# Fitting a nanobody to a DUF2288 protein

How can a binder cover exposed hydrophobic side chains while satisfying the charged groups beside them? The DUF2288 domain-containing protein from Thioalkalivibrio poses this problem at a site where largely nonpolar strands meet helices bearing glutamate, histidine and arginine. Burying a nonpolar surface is generally favorable, but a polar group that loses its water needs a new partner.

Target sequence: MSEPSDLPVEPPADPEAEIPIEEEAGPIRWSELMPHFARGVVIRVAPELDLIEVARAFRDDATHEVSAWLTSGQVARASDEDARRWTEADPVFTAIVAAPWVLAQERTTAH

Starting nanobody sequence: QVQLVESGGGLVQPGRSLRLSCAASGYTSRILLTAWYRQAPGKQRELVASIFRSGSTYYADSVKGRFTISRDNGKNTVYLQMNSLKPEDTAVYYCNVDSGDYWGQGTQVTVSS

Here is the predicted structure of the unmutated complex.
């Protein structure tokens, strides 16, 4: 006794079923990121790091890697000074979520 | 680039509800952020609510507790449920994905007695 034929979503594929972490990143402007900064959940990621590797380490709780980046300053909770600079420049970031954190890396502007 | 069509607007009395829909042509699960904006005459476009692919949400203070954003990836649609509507919610509402520069025509919401 089953009603799978009545399942209203049977034809639609689940578009998130097999998304590689590499495809979870996307662009976000400072103006859309700022509310999350105000809640203290934005992590600044230095441009020389691979954002996906950092996201994986956060998601896997790879304490040694994350601690090393925090100590070197390559990864840090975004500061008020960062926010002031970003408000003037309104940059676009590449971002990815590692809940509760939003990891954000400024896109290279080549300037 | 994703094509976006907003719908669900209308003329309603204060205190009533509307649900807006953002249907994305070419919508994919790779979209990081979908956002609802609104623009009243003579004002700048303002961010109303947003939702990350992960489900994390943001609401402007003026709508917090009254508006709910949600996403249905199986239908390529993002919704904005607007309850307890007020005259100051009157605006054209737009959806936008991944901080794109392209905006649709929007959907008009008018709250008036």
């Amino acid at each position: 006794m089953s009603e799978p034929s009545d399942l209203p979503v049977e034809p639609p594929a689940d578009p998130e079923a097999e998304i590689p972490i590499e495809e979870e990143a996307g662009p976000i402007r400072w103006s859309e990121l700022m509310p999350h900064f105000a809640r203290g959940v934005v992590i600044r990621v230095a441009p020389e790091l691979d954002l996906i590797e950092v996201a994986r380490a956060f998601r896997d709780d790879a304490t040694h890697e994350v601690s090393a980046w925090l100590t070197s300053g390559q990864v840090a909770r975004a500061s008020d000074e960062d926010a002031r600079r970003w408000t003037e420049a309104d940059p676009v970031f590449t971002a990815i979520v590692a809940a509760p954190w939003v990891l954000a890396q400024e896109r290279t502007t080549a300037h | 680039q994703v094509q976006l069509v907003e719908s669900g607007g209308g003329l309603v009395q204060p205190g009533r509800s509307l649900r807006l829909s953002c249907a994305a042509s070419g919508y994919t699960s790779r979209i990081l952020l979908t956002a609802w904006y609104r623009q009243a005459p003579g004002k700048q476009r303002e961010l109303v609510a947003s939702i990350f692919r992960s489900g994390s949400t943001y609401y402007a203070d003026s709508v917090k507790g009254r508006f709910t954003i949600s996403r249905d990836n199986g239908k390529n649609t993002v919704y904005l449920q607007m309850n307890s509507l007020k005259p100051e919610d009157t605006a054209v509402y737009y959806c936008n994905v991944d901080s794109g520069d392209y905006w649709g025509q929007g959907t008009q919401v008018t709250v008036s007695s």

All structures and binding outcomes here are computed predictions, with no affinity measurements behind them. Residues are numbered sequentially along each chain, without an antibody numbering scheme. Each variant makes one swap in the nanobody and is compared with the baseline, the best design so far.

## S99I

Binder Ser99, in CDR3, lies against target Ile28 and Arg29 and hydrogen-bonds to the Arg29 backbone and to Glu32. What happens when it becomes isoleucine?

Prediction: The variant comes out behind, with no reliable pose, so serine stays. Isoleucine has no hydroxyl and adds branched bulk, which probably disrupts the hydrogen bonding.

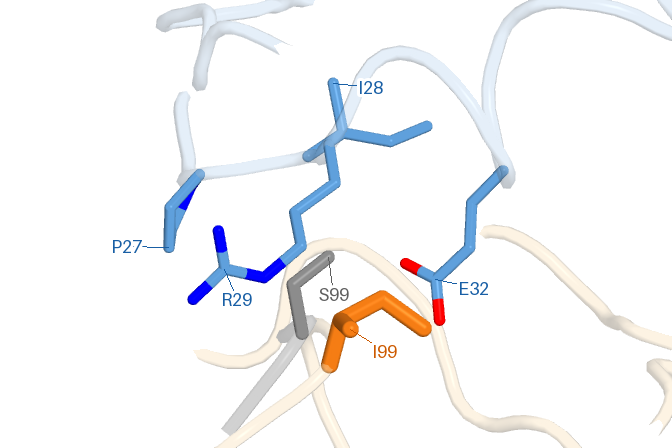
S99I overlaid on the baseline pose, with the old side chain gray, the new one orange, and target Pro27, Ile28, Arg29 and Glu32 blue. Here and below, any dashes link polar atoms that lie close in one sampled model; the discussion ignores those that don't recur across predictions.

## L33R

In CDR1, binder Leu33 rests on target Ile28 and Glu32. With both a hydrocarbon and an acid for neighbors, how does arginine fare?

Prediction: Modelled binding is reduced, and leucine is kept. The complex is too uncertain to read, but any attraction to target Glu32 may fail to repay the cost of placing a charge against Ile28.

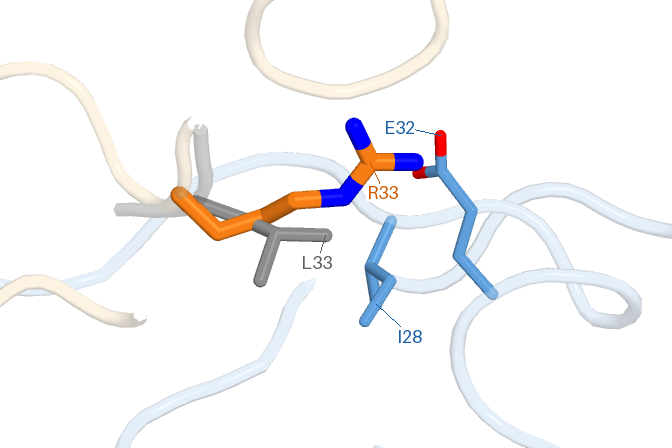
L33R overlaid on the baseline pose beside target Ile28 and Glu32.

## N96K

Binder Asn96, at the start of CDR3, only grazes target Glu32. What does a positively charged lysine do here?

Prediction: The swap is expected to be damaging and is dropped. No dependable pose emerges. A salt bridge needs suitable geometry as well as opposite charges, and lysine may not find it here.

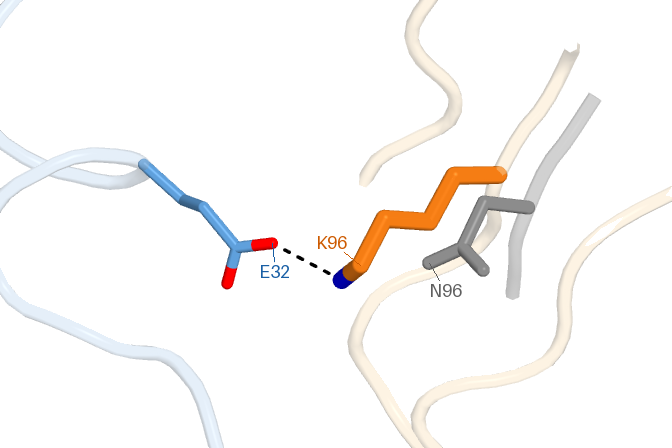
N96K with target Glu32.

## D98V

Binder Asp98 in CDR3 sits against the nonpolar ring of target Pro27. How does valine compare with an acid in this spot?

Prediction: Valine is inferior by the score, so aspartate remains. The variant cannot be placed with confidence. Aspartate's charge or its influence on loop shape may matter more than a hydrophobic match.

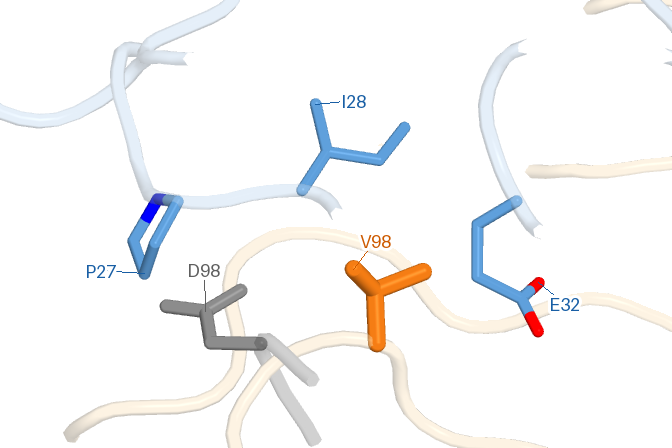
D98V near target Pro27, Ile28 and Glu32.

## A35P

At the end of CDR1, binder Ala35 makes only marginal contact with target Glu32. What follows from putting proline there?

Prediction: Computed binding falls, the pose is unresolved, and alanine stays. Proline restricts the backbone and lacks an amide hydrogen, so it could distort the strand that supports neighboring interface residues.

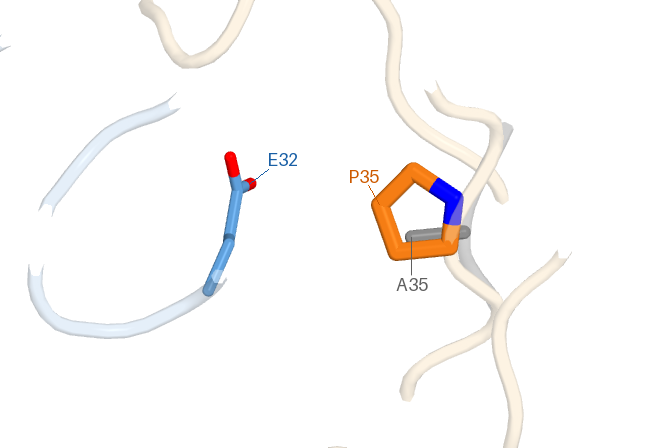
A35P with target Glu32.

## F52L

Binder Phe52 in CDR2 contacts target Ile28, His36, Val97 and Val102. What is the effect of trading its ring for a smaller leucine?

Prediction: The variant comes out far ahead, and F52L enters the baseline. Of those partners, Leu52 keeps only His36. Binder Ser50 and Ser56 gain hydrogen bonds to that histidine, and binder Leu32 reaches target Ile28. Meanwhile, binder Arg71 loses its salt bridge to target Glu16, and binder Asn73 and Ser99 lose packing against target Pro15 and Arg29, respectively. The smaller side chain may let the surrounding loops settle more comfortably, suggesting that a residue with many contacts can still be in the way.

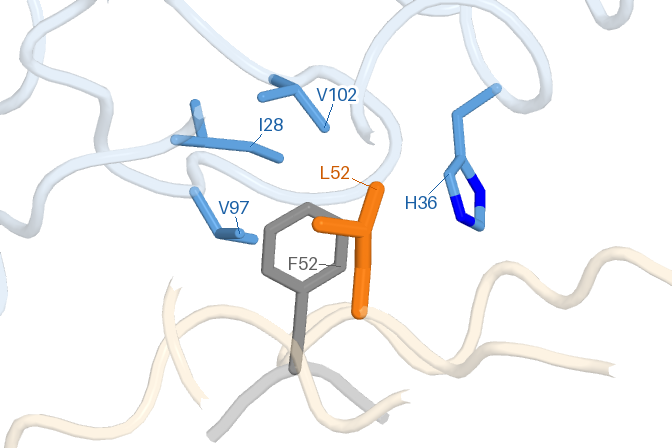
F52L among target Ile28, His36, Val97 and Val102.

## L32W

Binder Leu32 in CDR1 now covers target Gly26, Ile28 and Ala95. How does this patch respond to tryptophan?

Prediction: Tryptophan comes out behind and is not adopted. It keeps those contacts, adds target Ala25 and hydrogen-bonds to the Glu24 backbone. However, the pose shifts, and binder Ser50 and Ser56 lose their bonds to target His36. Accommodating the large double ring may cost more than its contacts return.

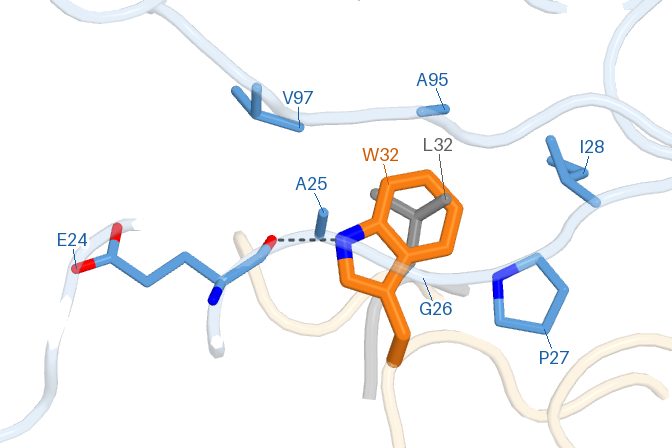
L32W against target Glu24, Ala25, Gly26, Ile28 and Ala95.

## Y27R

Binder Tyr27 in CDR1 just brushes target Glu23. What if arginine faces that acid instead?

Prediction: The swap is expected to be severely damaging, and tyrosine stays. There is no trustworthy pose to explain the loss, though the aromatic ring may help hold CDR1 in shape.

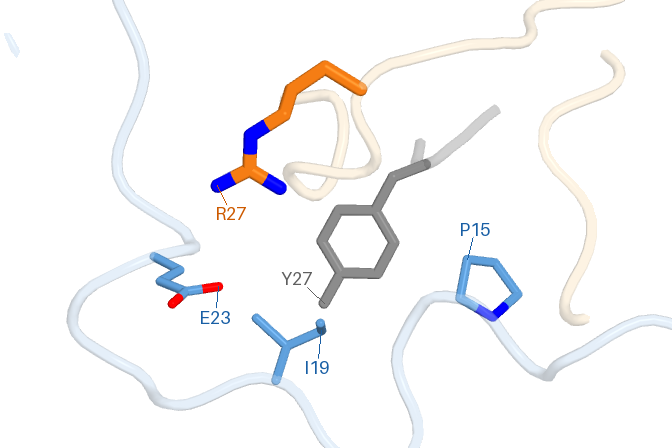
Y27R overlaid on the baseline pose near target Pro15, Ile19 and Glu23.

## T57S

Binder Thr57 in CDR2 lightly touches target His36 and Arg39. Serine keeps its hydroxyl and removes a methyl group, so how much changes?

Prediction: Modelled binding drops sharply, with no convincing pose, and threonine is retained. Its faint contacts do not explain this. Threonine's branching may steady the local backbone.

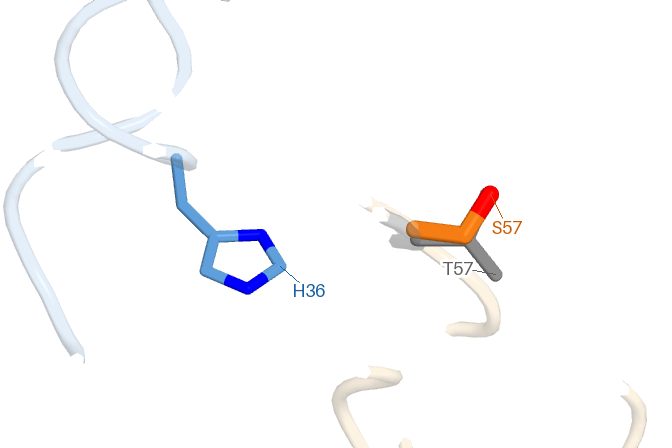
T57S beside target His36.

## S99P

In this baseline, binder Ser99 contacts target Ile28 and hydrogen-bonds to Glu32 and the Arg29 backbone. How does a rigid proline suit this part of CDR3?

Prediction: Proline is far inferior by the score and is discarded. The binding geometry is uncertain, but losing both the hydroxyl and the backbone amide hydrogen plausibly breaks this polar attachment.

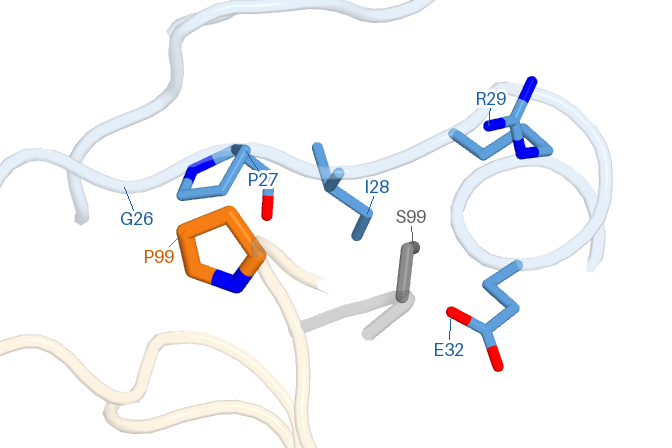
S99P overlaid on the baseline pose near target Ile28, Arg29 and Glu32.

## S56F

Binder Ser56 in CDR2 hydrogen-bonds to target His36. What comes of exchanging its hydroxyl for the ring of phenylalanine?

Prediction: Computed binding is essentially unchanged, so the baseline keeps serine. Phe56 meets target Pro100 and Val102, binder Arg30 contacts target Glu23, and binder Ser99 gains packing and a backbone hydrogen bond with target Arg29. The bonds from binder positions 50 and 56 to target His36 disappear, so gains and losses seem to cancel.

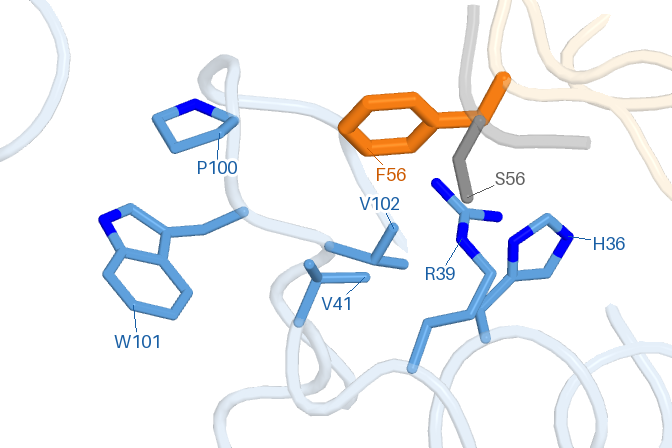
S56F among target His36, Arg39, Pro100 and Val102.

## L32F

Return to binder Leu32, lying over target Gly26, Ile28 and Ala95. Where does phenylalanine, with its single ring, rank?

Prediction: It comes out ahead, and L32F joins F52L in the baseline. The pose shifts, placing Phe32 on target Gly26, Ala95 and Ile96. Binder Tyr37 gains packing against target Glu32, while binder Ser99 adds packing and a backbone hydrogen bond with target Arg29. A flat ring of moderate size probably suits the surface left open by glycine and alanine. The bonds from binder Ser50 and Ser56 to target His36 vanish here too, so their loss alone is unlikely to explain the tryptophan result.

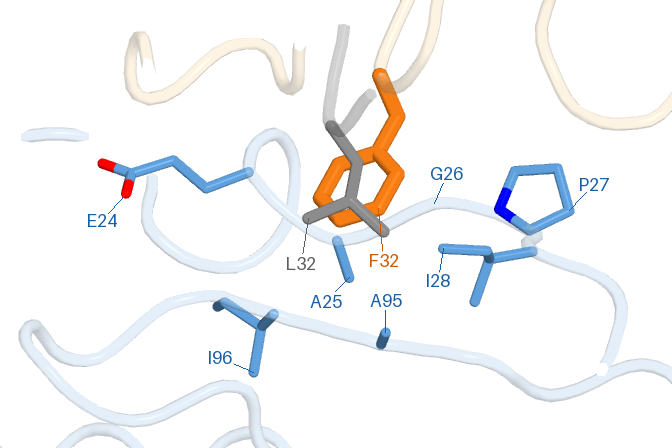
L32F against target Gly26, Ile28, Ala95 and Ile96.

## D98N

Binder Asp98 still leans on target Pro27. What happens with asparagine, which has nearly the same shape but no charge?

Prediction: Expected binding is reduced, and aspartate stays. Asn98 preserves the proline contact, so that packing does not explain the difference. The carboxylate itself may be what matters.

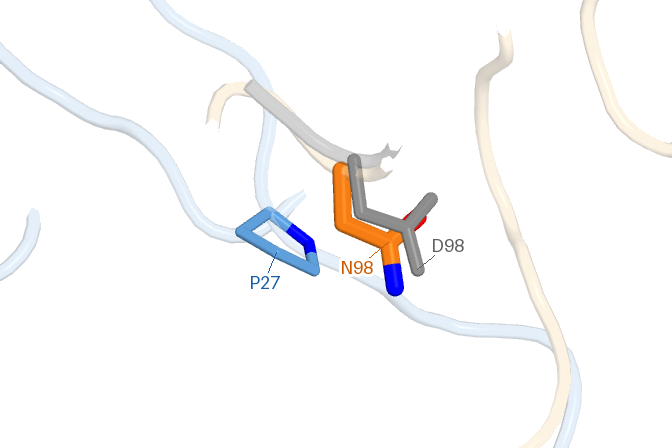
D98N beside target Pro27.

## D98Y

Aromatic rings often stack on proline. How does tyrosine perform in place of binder Asp98, next to target Pro27?

Prediction: The variant falls far behind, lacks a credible pose and is set aside. Like valine and asparagine, tyrosine removes the charge, and its bulk may add a further penalty.

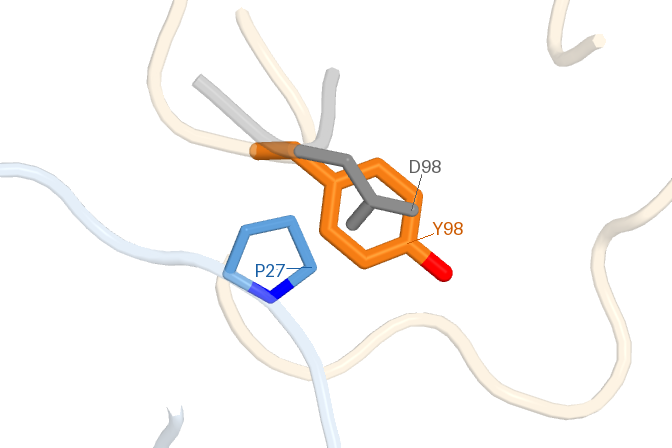
D98Y beside target Pro27.

## S56I

With Phe32 in the binder, its Ser56 only skims target His36 and Arg39. What does a branched, nonpolar isoleucine do at position 56?

Prediction: Modelled binding improves, and S56I is carried forward. Ile56 rests against target Val97. Binder Phe32 trades target Ile96 for Pro27, and binder Leu52 leaves target His36. A serine no longer making its hydrogen bond has apparently given way to useful hydrophobic packing. The neutral phenylalanine result came from a different baseline, so the two swaps are not directly comparable.

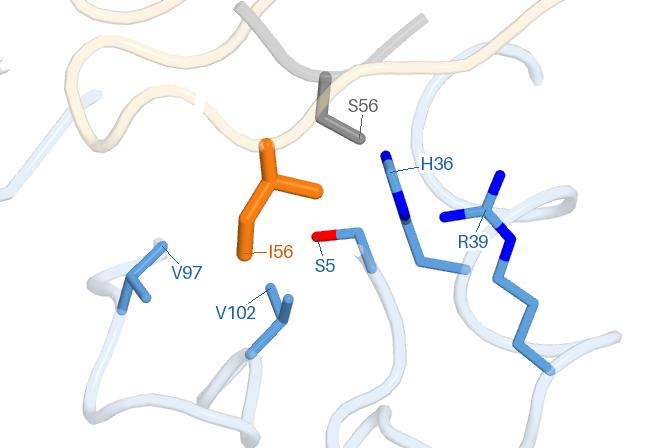
S56I near target His36, Arg39, Val97 and Val102.

## F32S

Binder Phe32 now spans target Gly26, Pro27 and Ala95. What results from a small, polar serine in its place?

Prediction: The swap is computed to be highly damaging, so phenylalanine remains. Ser32 scarcely reaches target Gly26 and Pro27. Binder Gly100 gains a backbone hydrogen bond to target Arg29, but this seems too little to replace the surface the ring covers.

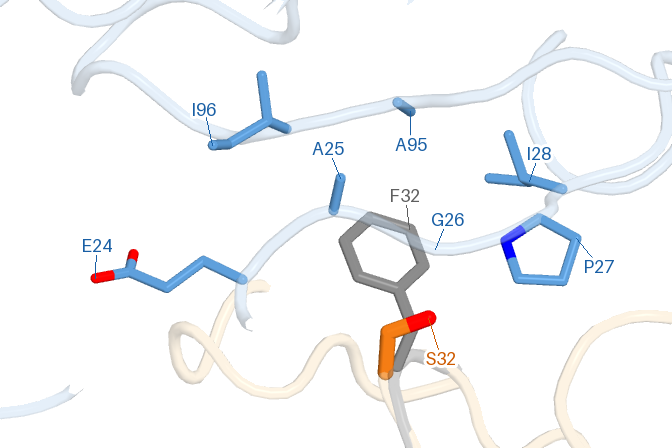
F32S near target Gly26, Pro27 and Ala95.

## I56A

Binder Ile56 contacts target Val97. How does alanine, still nonpolar but shorter, compare?

Prediction: Alanine is inferior by the score, and isoleucine stays. Ala56 merely grazes target His36, and the nanobody shifts. Binder Phe32 moves from target Pro27 to Ile96 and Val97, and binder Leu52 regains target His36. Binder Arg53 loses its packing on target Glu24 and its bond to that residue's backbone. Isoleucine's reach probably helps set the pose as well as covering the valine.

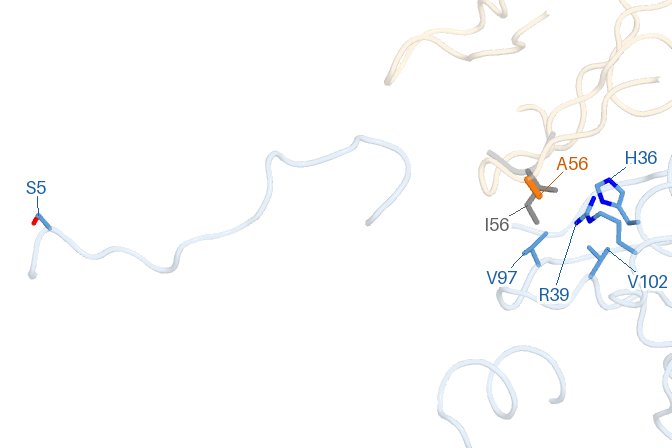
I56A near target His36, Arg39, Val97 and Val102.

## S99W

Binder Ser99 nestles against target Ile28 and Arg29, hydrogen-bonded to Glu32 and the Arg29 backbone. Tryptophan can also donate a hydrogen bond, so how does it fare?

Prediction: It comes out far behind, with no reliable pose, and serine is kept. Together with the isoleucine and proline results, this suggests a tight space suited to a small hydroxyl side chain.

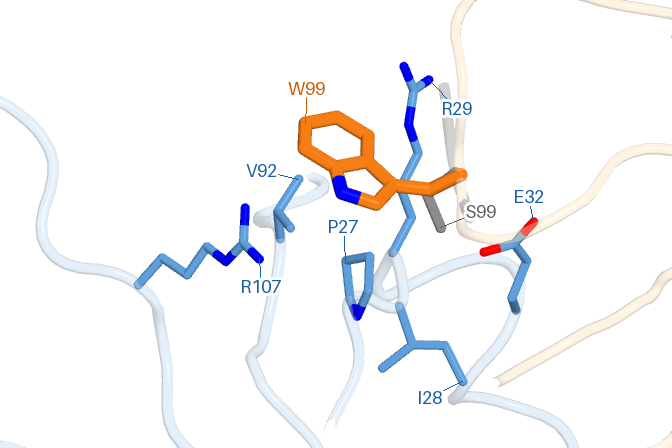
S99W near target Pro27, Ile28, Arg29 and Glu32.

## F52L, L32F and S56I together

The best design carries these three swaps. It comes out far ahead of the starting nanobody in the prediction, and its interface is modelled with confidence.

Final nanobody sequence: QVQLVESGGGLVQPGRSLRLSCAASGYTSRIFLTAWYRQAPGKQRELVASILRSGITYYADSVKGRFTISRDNGKNTVYLQMNSLKPEDTAVYYCNVDSGDYWGQGTQVTVSS

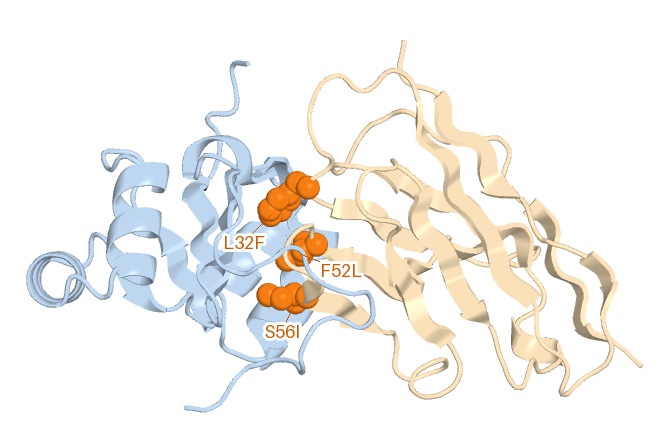
The whole final complex, with the target pale blue, the binder pale orange, and the side chains changed by L32F, F52L and S56I as orange spheres.

What, then, does this target want from a binder? Over its strands, the predictions favor nonpolar side chains of well-matched size. These are phenylalanine at binder position 32 over target Gly26, Pro27 and Ala95, leucine at 33 against target Ile28, and isoleucine at 56 against target Val97. At binder position 52, they favor leucine over phenylalanine, the largest single gain.

Around that packing, the favored design supplies polar partners. Binder Tyr37 and Ser99 hydrogen-bond to target Glu32, Ser99 also bonds to the target's Arg29 backbone, and binder Arg53 engages the backbone of target Glu23 and Glu24. At binder position 98, aspartate is preferred to every replacement tried.

The predictions argue against tryptophan or serine at binder position 32, trimming position 56, and bulk or proline at 99. They also discourage adding a positive charge at 27, 33 or 96 merely because a target glutamate is close. Finally, they favor keeping binder Tyr27, Ala35 and Thr57, since a residue that hardly meets the target is not necessarily free to change.